# Fitting an antibody to the core-binding domain of XerC

A helical surface that mixes acidic, basic and nonpolar side chains poses a chemical problem: a binder must displace water from it while compensating any charges it buries. Our target presents such a surface. It is the core-binding domain of the tyrosine recombinase XerC from Neisseria meningitidis serogroup B, and the binder is an antibody Fv.

Target sequence: MGLDGLAAYLDAYLENIVREGKSEHTVAAYRRDLQELLALLEEMPSANPSNCTRGDFVQALRRLSGRGLGERTLARKLSSWRQYCVWLV

Starting design: VH: EVQLVQSGAEVKKPGSSVKVSCKASGGNFSVKDISWVRQAPGQGLEWMGGIVSIDDTINYAQKFQGRVTITADESTSTAYMELSSLRSEDTAVYYCARISTNVTFMLDSWGQGTLVTVSS VL: NFMLTQPHSVSESPGKTVTISCTRSSGRIKYPLVYWYQQRPGSAPTTVIYRNKNRPSGVPDRFSGSIDSSSNSASLTISGLKTEDEADYYCQSYDYEAYEWVFGGGTKLTVL

The predicted pose of the binder on its target:
Amino acid sequence: MGLDGLAAYLDAYLENIVREGKSEHTVAAYRRDLQELLALLEEMPSANPSNCTRGDFVQALRRLSGRGLGERTLARKLSSWRQYCVWLV
Amino acid sequence: EVQLVQSGAEVKKPGSSVKVSCKASGGNFSVKDISWVRQAPGQGLEWMGGIVSIDDTINYAQKFQGRVTITADESTSTAYMELSSLRSEDTAVYYCARISTNVTFMLDSWGQGTLVTVSS
Amino acid sequence: NFMLTQPHSVSESPGKTVTISCTRSSGRIKYPLVYWYQQRPGSAPTTVIYRNKNRPSGVPDRFSGSIDSSSNSASLTISGLKTEDEADYYCQSYDYEAYEWVFGGGTKLTVL
């Protein structure tokens, strides 16, 4: 699944988690995290946009961990990214 | 509807500090989701810094790092921006703006602006 | 760090169409998303376009936004120009490397 494919389903995924009963706050957090992931992946020279992999996500997380974000925030971002990838499969 | 009401205009001398307040009312809104933007006379918008509650972060534009302090007091629903070591080029209208929780990085409600004039 | 470059001014007659460009100097423009603000004289800015192409409630459908990935630019298009559209227009995007909001320099729209 490439970067454009990852982007194409974002709104559908967010609508789905609303229907699953996720809070408005959780949906807003996931939207922010997933949009950030898309922007980061596009700028990563080692990323494979046709094949966005778990390695790409770990590398994106490494870029964020250098920015002084707390462990809870980083864990939330990783969780949202992983759950989106599971949903896409 | 969220409304942001800022403190009144101020005249300051070079080297002093100014602290602008931004009080939120009307709605379910956190003052830990506020961005500060200024506009010098005849110039464009310039981002100064902001608080993002969901990431638990305060970020400052590099240009203002070391001179700007942004705080929030949830008990009074008021955000503050303090700019120190004022210079004449800091003469501007200072805005607070709500960072949307639903639309990533949109500034969806703006205060009326606070004119700060720095003159000797 | 990147810059967003806008023309300093544009003008056009009532009833016509104008397009205001916003070009990103480095990094890509599409996925960080672009927002457009209108500022009338003496007033605070208001949002006319969010997330590249969406209109907030109350913004007329004659306002539209678009992205051109090949030129790494965004555009605000205003059709059926009215004299009330005379204002300054700013694009804005987010710098995910610096965690900063970045504004374009602004475009003064004159409706003659």

All structures and outcomes here are computed predictions, with no experimental check behind them. Each step makes one replacement in the incumbent, the best design so far, and is ranked against it. Antibody residues are marked heavy or light and numbered sequentially along each chain, not by an antibody scheme.

## Loops CDR-H2 and CDR-L3

What happens to binding when heavy aspartate 55 changes to tyrosine? The aspartate forms salt bridges with target Arg76 and Lys77, meets Thr73 through packing and a backbone hydrogen bond, and lies near the like-charged Asp33.

Binding probably deteriorates sharply, so the aspartate stays. The variant cannot be placed reliably, but the likely cause is the exchange of a carboxylate for a bulky, neutral ring beside positive charges.

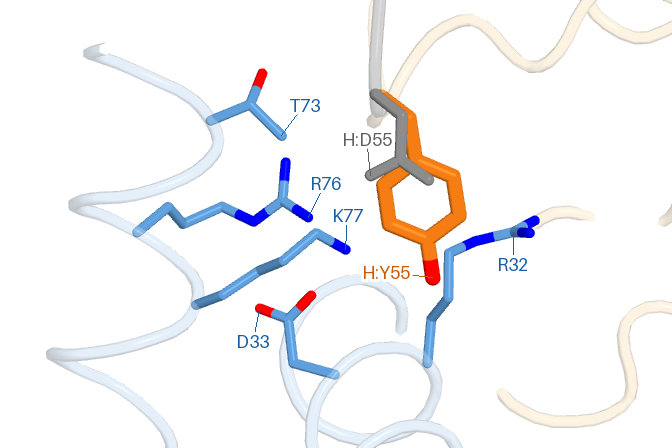
Heavy aspartate 55 to tyrosine, laid onto the incumbent's pose, with the old side chain gray, the new one orange, and target Arg32, Asp33, Thr73, Arg76 and Lys77 blue. These views use one predicted model apiece and draw its polar contacts as dashes; only those that persist from model to model count as bonds in the text.

Does changing light tyrosine 96 to asparagine make a weaker binder? This CDR-L3 tyrosine rests against target Glu36 and Ala39 and has a backbone hydrogen bond with Arg67.

Yes, the prediction is a weaker binder, and the incumbent stands. The new contacts are uncertain, though a small amide presumably cannot cover the surface that the ring does.

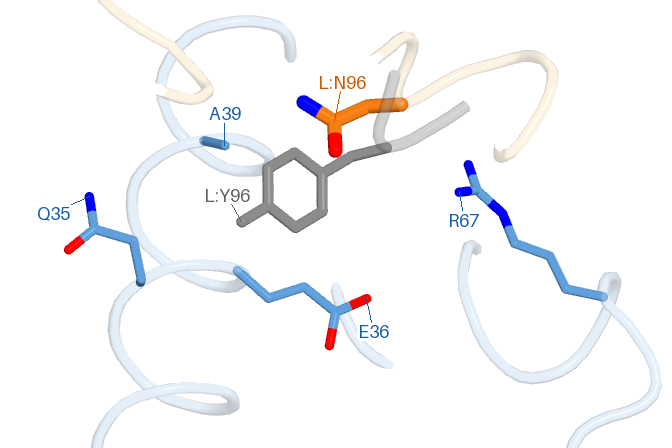
Light tyrosine 96 to asparagine, laid onto the incumbent's pose beside target Gln35, Glu36, Ala39 and Arg67.

Does changing heavy aspartate 55 to threonine improve binding? This again replaces the partner of target Arg76 and Lys77, now with a small polar residue.

No, predicted binding is far worse, and the replacement is dropped. No dependable pose emerges. Since small and large neutral residues both fare badly, lost charge is a likelier explanation than size.

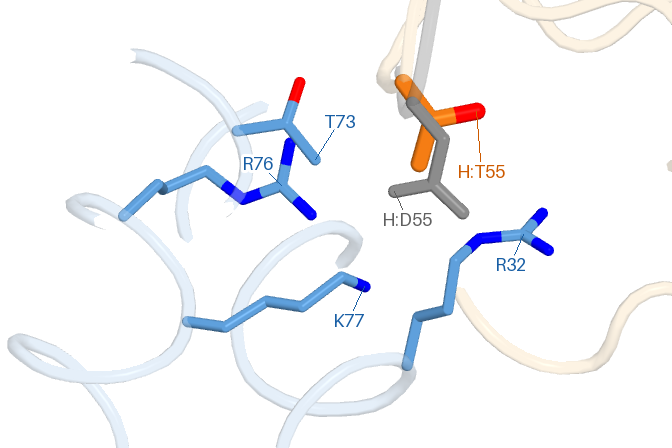
Heavy aspartate 55 to threonine, laid onto the incumbent's pose beside target Arg32, Thr73, Arg76 and Lys77.

How does binding respond when light tyrosine 96 changes to serine? The side chain keeps a hydroxyl but gives up the ring lying on target Glu36 and Ala39.

Binding probably deteriorates, and tyrosine remains. This pose is also uncertain, but serine and asparagine together suggest that polarity cannot substitute for the ring's broad packing.

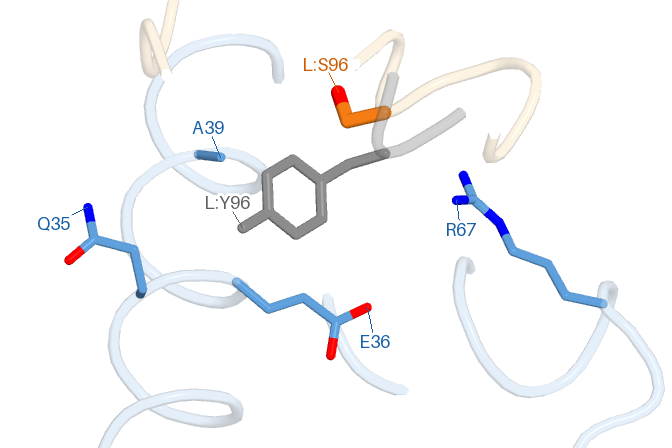
Light tyrosine 96 to serine, laid onto the incumbent's pose beside target Gln35, Glu36, Ala39 and Arg67.

## CDR-L1 and the target's first helices

Is the binder weaker after changing light tyrosine 31 to tryptophan? The tyrosine nestles among target Leu3, Ala7, Leu38 and Glu42, with a hydrogen bond to Asp4 and a backbone one to Gln35.

Yes, it is predicted to be weaker, and the incumbent holds. Tryptophan keeps the packing partners but loses the hydrogen bonds, while light Arg28 gains a salt bridge to target Asp4. The larger ring may fit this spot less comfortably.

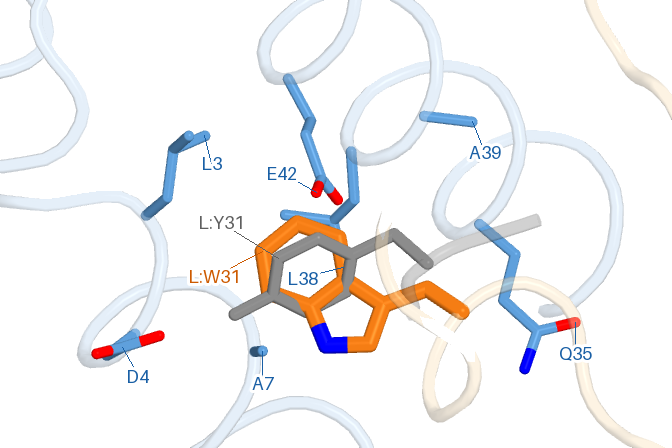
Light tyrosine 31 to tryptophan, among target Leu3, Asp4, Ala7, Gln35, Leu38, Ala39 and Glu42.

Does the antibody bind better with light glycine 27 changed to glutamine? The glycine only grazes target Glu43.

No, modelled binding is much worse, so glycine stays. There is no trustworthy pose, and so slight a contact does not explain the loss. The loop may need a backbone shape that glycine adopts easily, or lack room for a side chain.

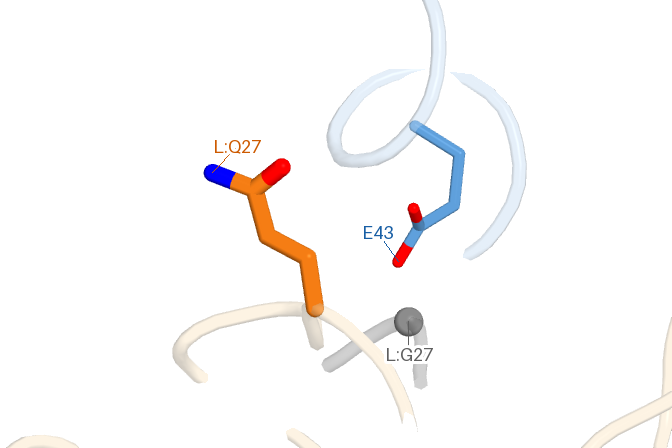
Light glycine 27 to glutamine, laid onto the incumbent's pose near target Glu43.

What follows from changing light tyrosine 31 to phenylalanine? This removes the hydroxyl from the residue that hydrogen-bonds to target Asp4 and packs around Leu3 and Ala7.

Binding probably stays level, and tyrosine is retained. Phenylalanine packs against target Leu3, Ala7 and Glu42 without the hydrogen bonds. Those bonds therefore seem dispensable, which points to size or shape as tryptophan's difficulty.

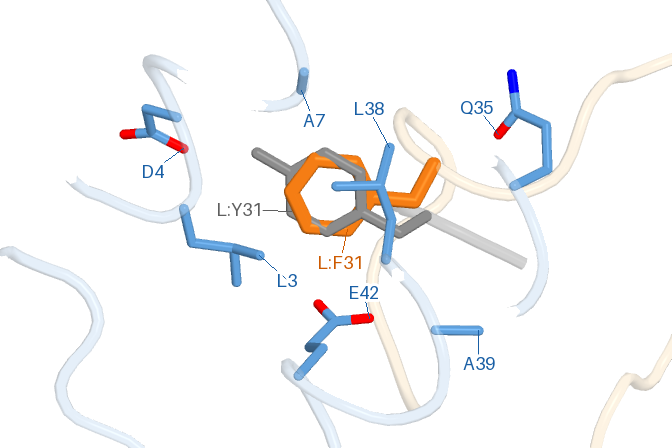
Light tyrosine 31 to phenylalanine, among target Leu3, Asp4, Ala7, Gln35, Leu38, Ala39 and Glu42.

## CDR-L3 beside target Arg67

Would changing light glutamate 97 to isoleucine weaken the binder? The glutamate forms a salt bridge with target Arg67.

It is in fact predicted to be stronger, and this variant becomes the incumbent. Isoleucine lies against target Leu40 and Glu43 and has a backbone hydrogen bond with Arg67, while light Arg28 gains one with target Glu42. Nonpolar packing plausibly repays more than the salt bridge, and removing a negative charge near target Glu43 may also help.

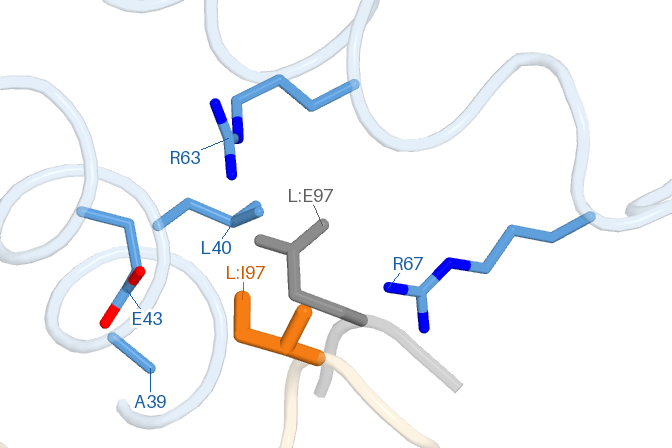
Light glutamate 97 to isoleucine, with target Ala39, Leu40, Glu43, Arg63 and Arg67.

## CDR-L1 around target Gln35

Does changing light leucine 33 to aspartate strengthen binding? The leucine leans on target Gln35.

Yes, predicted binding goes up, and aspartate is carried forward. It only brushes target Arg31 and Gln35, but contacts shift elsewhere. Light Tyr96 gains packing on target Arg32 and a hydrogen bond to Gln35, and heavy Thr101 gains a backbone hydrogen bond with target His25. Others lapse, including that of light Tyr31 with target Leu3. Attraction to target Arg31 may contribute, though the direct contacts do not settle the cause.

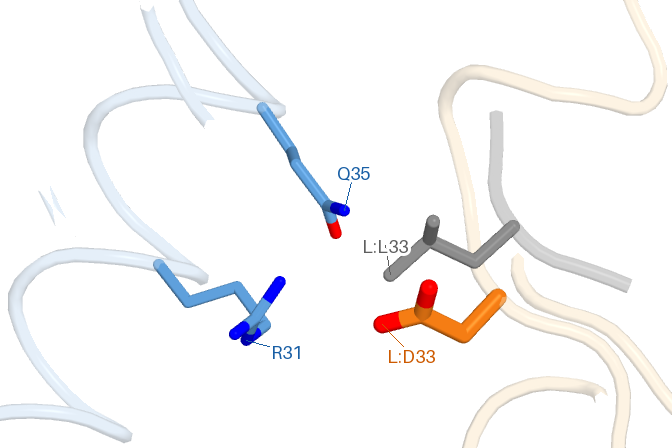
Light leucine 33 to aspartate, beside target Arg31 and Gln35.

What happens when light proline 32 changes to methionine? In the incumbent, the proline makes only marginal contact with target Gln35.

Binding probably improves greatly, giving a new incumbent. Methionine spreads across target Gln35, Leu38 and Ala39. Among other shifts, light Lys30 takes over the salt bridge to target Asp4 from light Arg28, which now meets target Glu42 and Pro49. The flexible, nonpolar side chain likely covers a patch that proline cannot reach, and removing proline may also let the loop adjust.

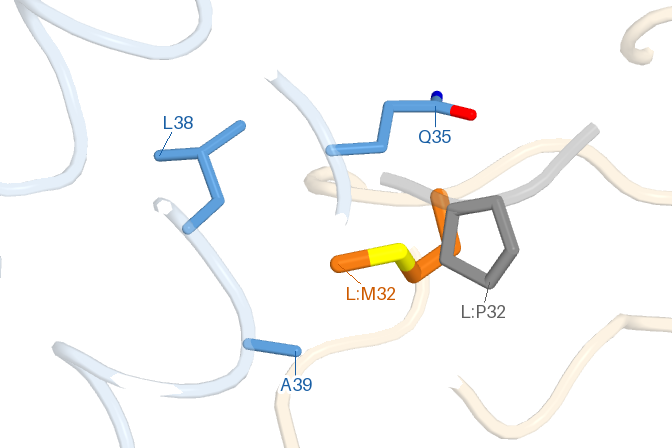
Light proline 32 to methionine, beside target Gln35, Leu38 and Ala39.

Does changing light methionine 32 to glutamate give a weaker binder? A charged side chain of similar length replaces the one covering target Gln35, Leu38 and Ala39.

Yes, a far weaker binder is predicted, so methionine stays. Glutamate scarcely reaches target Gln35 and Ala39, and across the interface heavy Asp55 loses its bonds to target Thr73 and Arg76. Length alone appears insufficient, probably because a carboxylate sheds water reluctantly against a nonpolar patch.

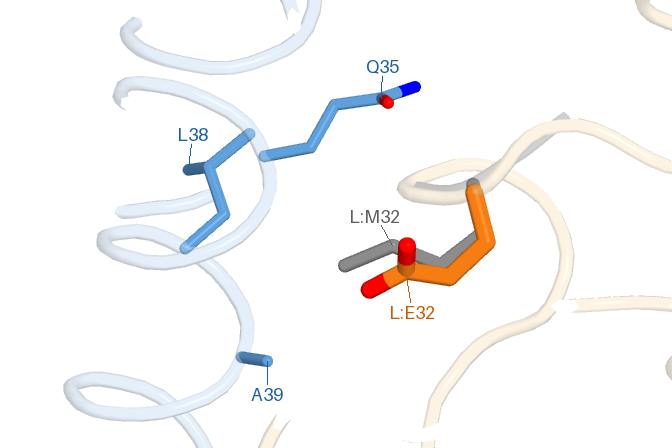
Light methionine 32 to glutamate, beside target Gln35, Leu38 and Ala39.

Is binding better with light aspartate 33 changed to tyrosine? In the present incumbent, the aspartate has a salt bridge to target Arg31 and a hydrogen bond to Gln35.

No, computed binding is worse, and aspartate is kept. Tyrosine packs against both target residues and hydrogen-bonds to Arg31, but light Met32 loses its packing on target Gln35 and Leu38. The ring seems to cost a charge pair and unsettle its neighbour.

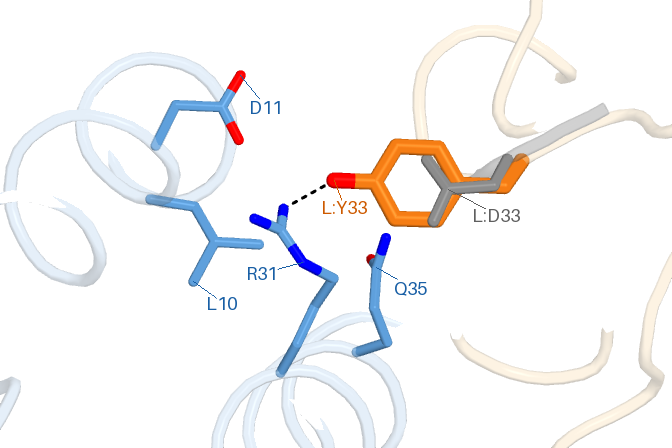
Light aspartate 33 to tyrosine, with target Leu10, Asp11, Arg31 and Gln35.

## Polar contacts across the light-chain loops

How does binding fare when light tyrosine 99 changes to threonine? The tyrosine both packs against and hydrogen-bonds to target Glu36 and Arg67.

Binding probably stays level, leaving the incumbent in place. Threonine retains just a glancing contact with target Arg67. The contacts do not explain this tolerance, though water may replace the lost polar interactions at little cost.

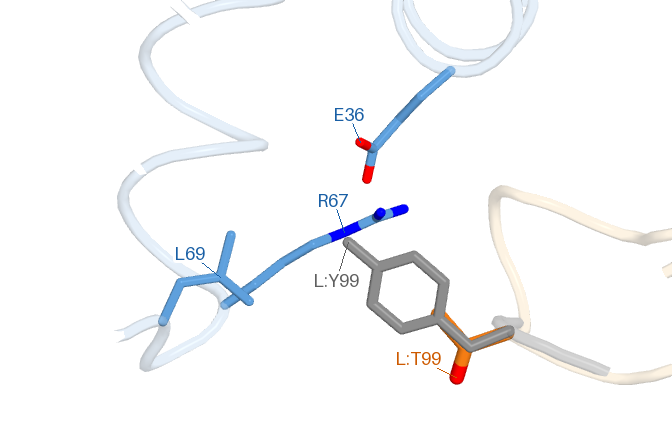
Light tyrosine 99 to threonine, near target Glu36, Arg67 and Leu69.

Might changing light arginine 28 to lysine weaken the binder? The arginine lies against target Glu42 and Pro49, with a salt bridge and a backbone hydrogen bond to Glu42.

Predicted binding is about equivalent, and arginine remains. Lysine keeps only the backbone hydrogen bond, suggesting that the arginine's other contacts add little.

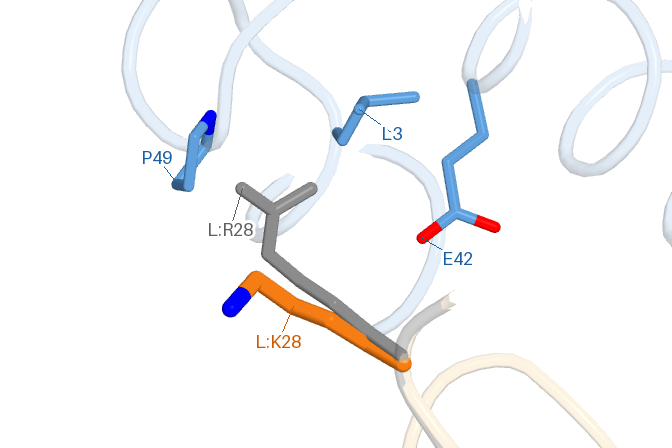
Light arginine 28 to lysine, near target Leu3, Glu42 and Pro49.

Does changing light arginine 51 to glutamine help binding? This CDR-L2 arginine presses against target Arg31, bringing like charges together.

No, expected binding stays about the same, and the incumbent is unchanged. Glutamine hardly meets target Arg31, so relief from repulsion may be offset by lost packing.

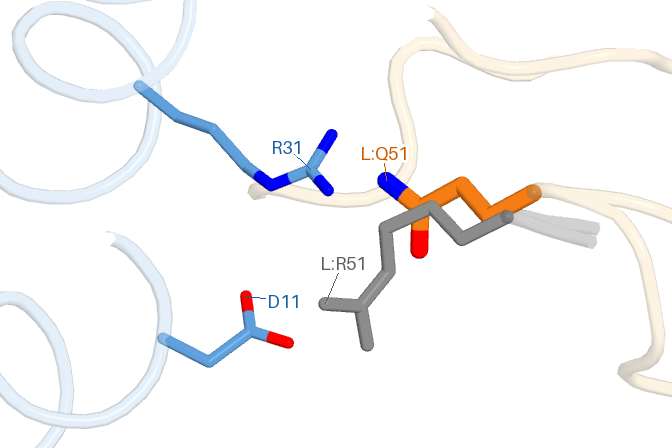
Light arginine 51 to glutamine, near target Asp11 and Arg31.

## The whole interface

The best design of the series carries three light-chain replacements: glutamate 97 to isoleucine, leucine 33 to aspartate and proline 32 to methionine. It is predicted to bind far better than the start, and its interface is modelled with confidence.

Best design: VH: EVQLVQSGAEVKKPGSSVKVSCKASGGNFSVKDISWVRQAPGQGLEWMGGIVSIDDTINYAQKFQGRVTITADESTSTAYMELSSLRSEDTAVYYCARISTNVTFMLDSWGQGTLVTVSS VL: NFMLTQPHSVSESPGKTVTISCTRSSGRIKYMDVYWYQQRPGSAPTTVIYRNKNRPSGVPDRFSGSIDSSSNSASLTISGLKTEDEADYYCQSYDYIAYEWVFGGGTKLTVL

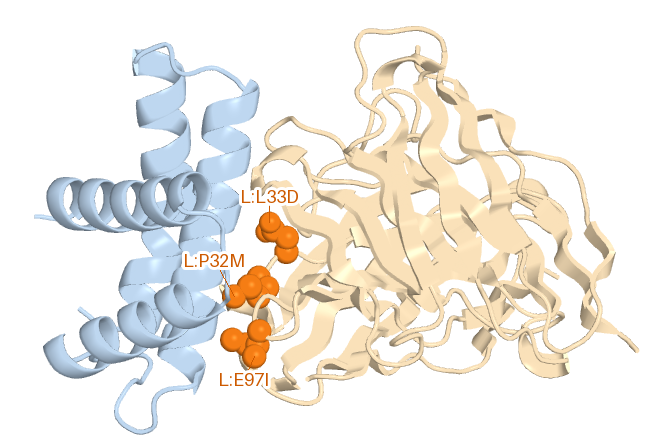
The whole final complex, with the target pale blue, the binder pale orange and the side chains that differ from the start as orange spheres.

The predictions favor negative charge opposite the target's basic patches. Heavy Asp55 pairs with target Arg32, Arg76 and Lys77, and light Asp33 with target Arg31. They also favor nonpolar side chains along the helix running from target Gln35 to Glu43, with methionine at light 32 and isoleucine at light 97. Aromatic rings complete the packing: tyrosine at light 96, and either tyrosine or phenylalanine at light 31. Light 27 is best left as glycine, while light 28, 51 and 99 each tolerate the one alternative tried.

The predictions argue against neutral replacements at heavy 55, small polar residues at light 96, glutamate at light 32 or 97, and the added bulk of glutamine at light 27, tryptophan at light 31 or tyrosine at light 33.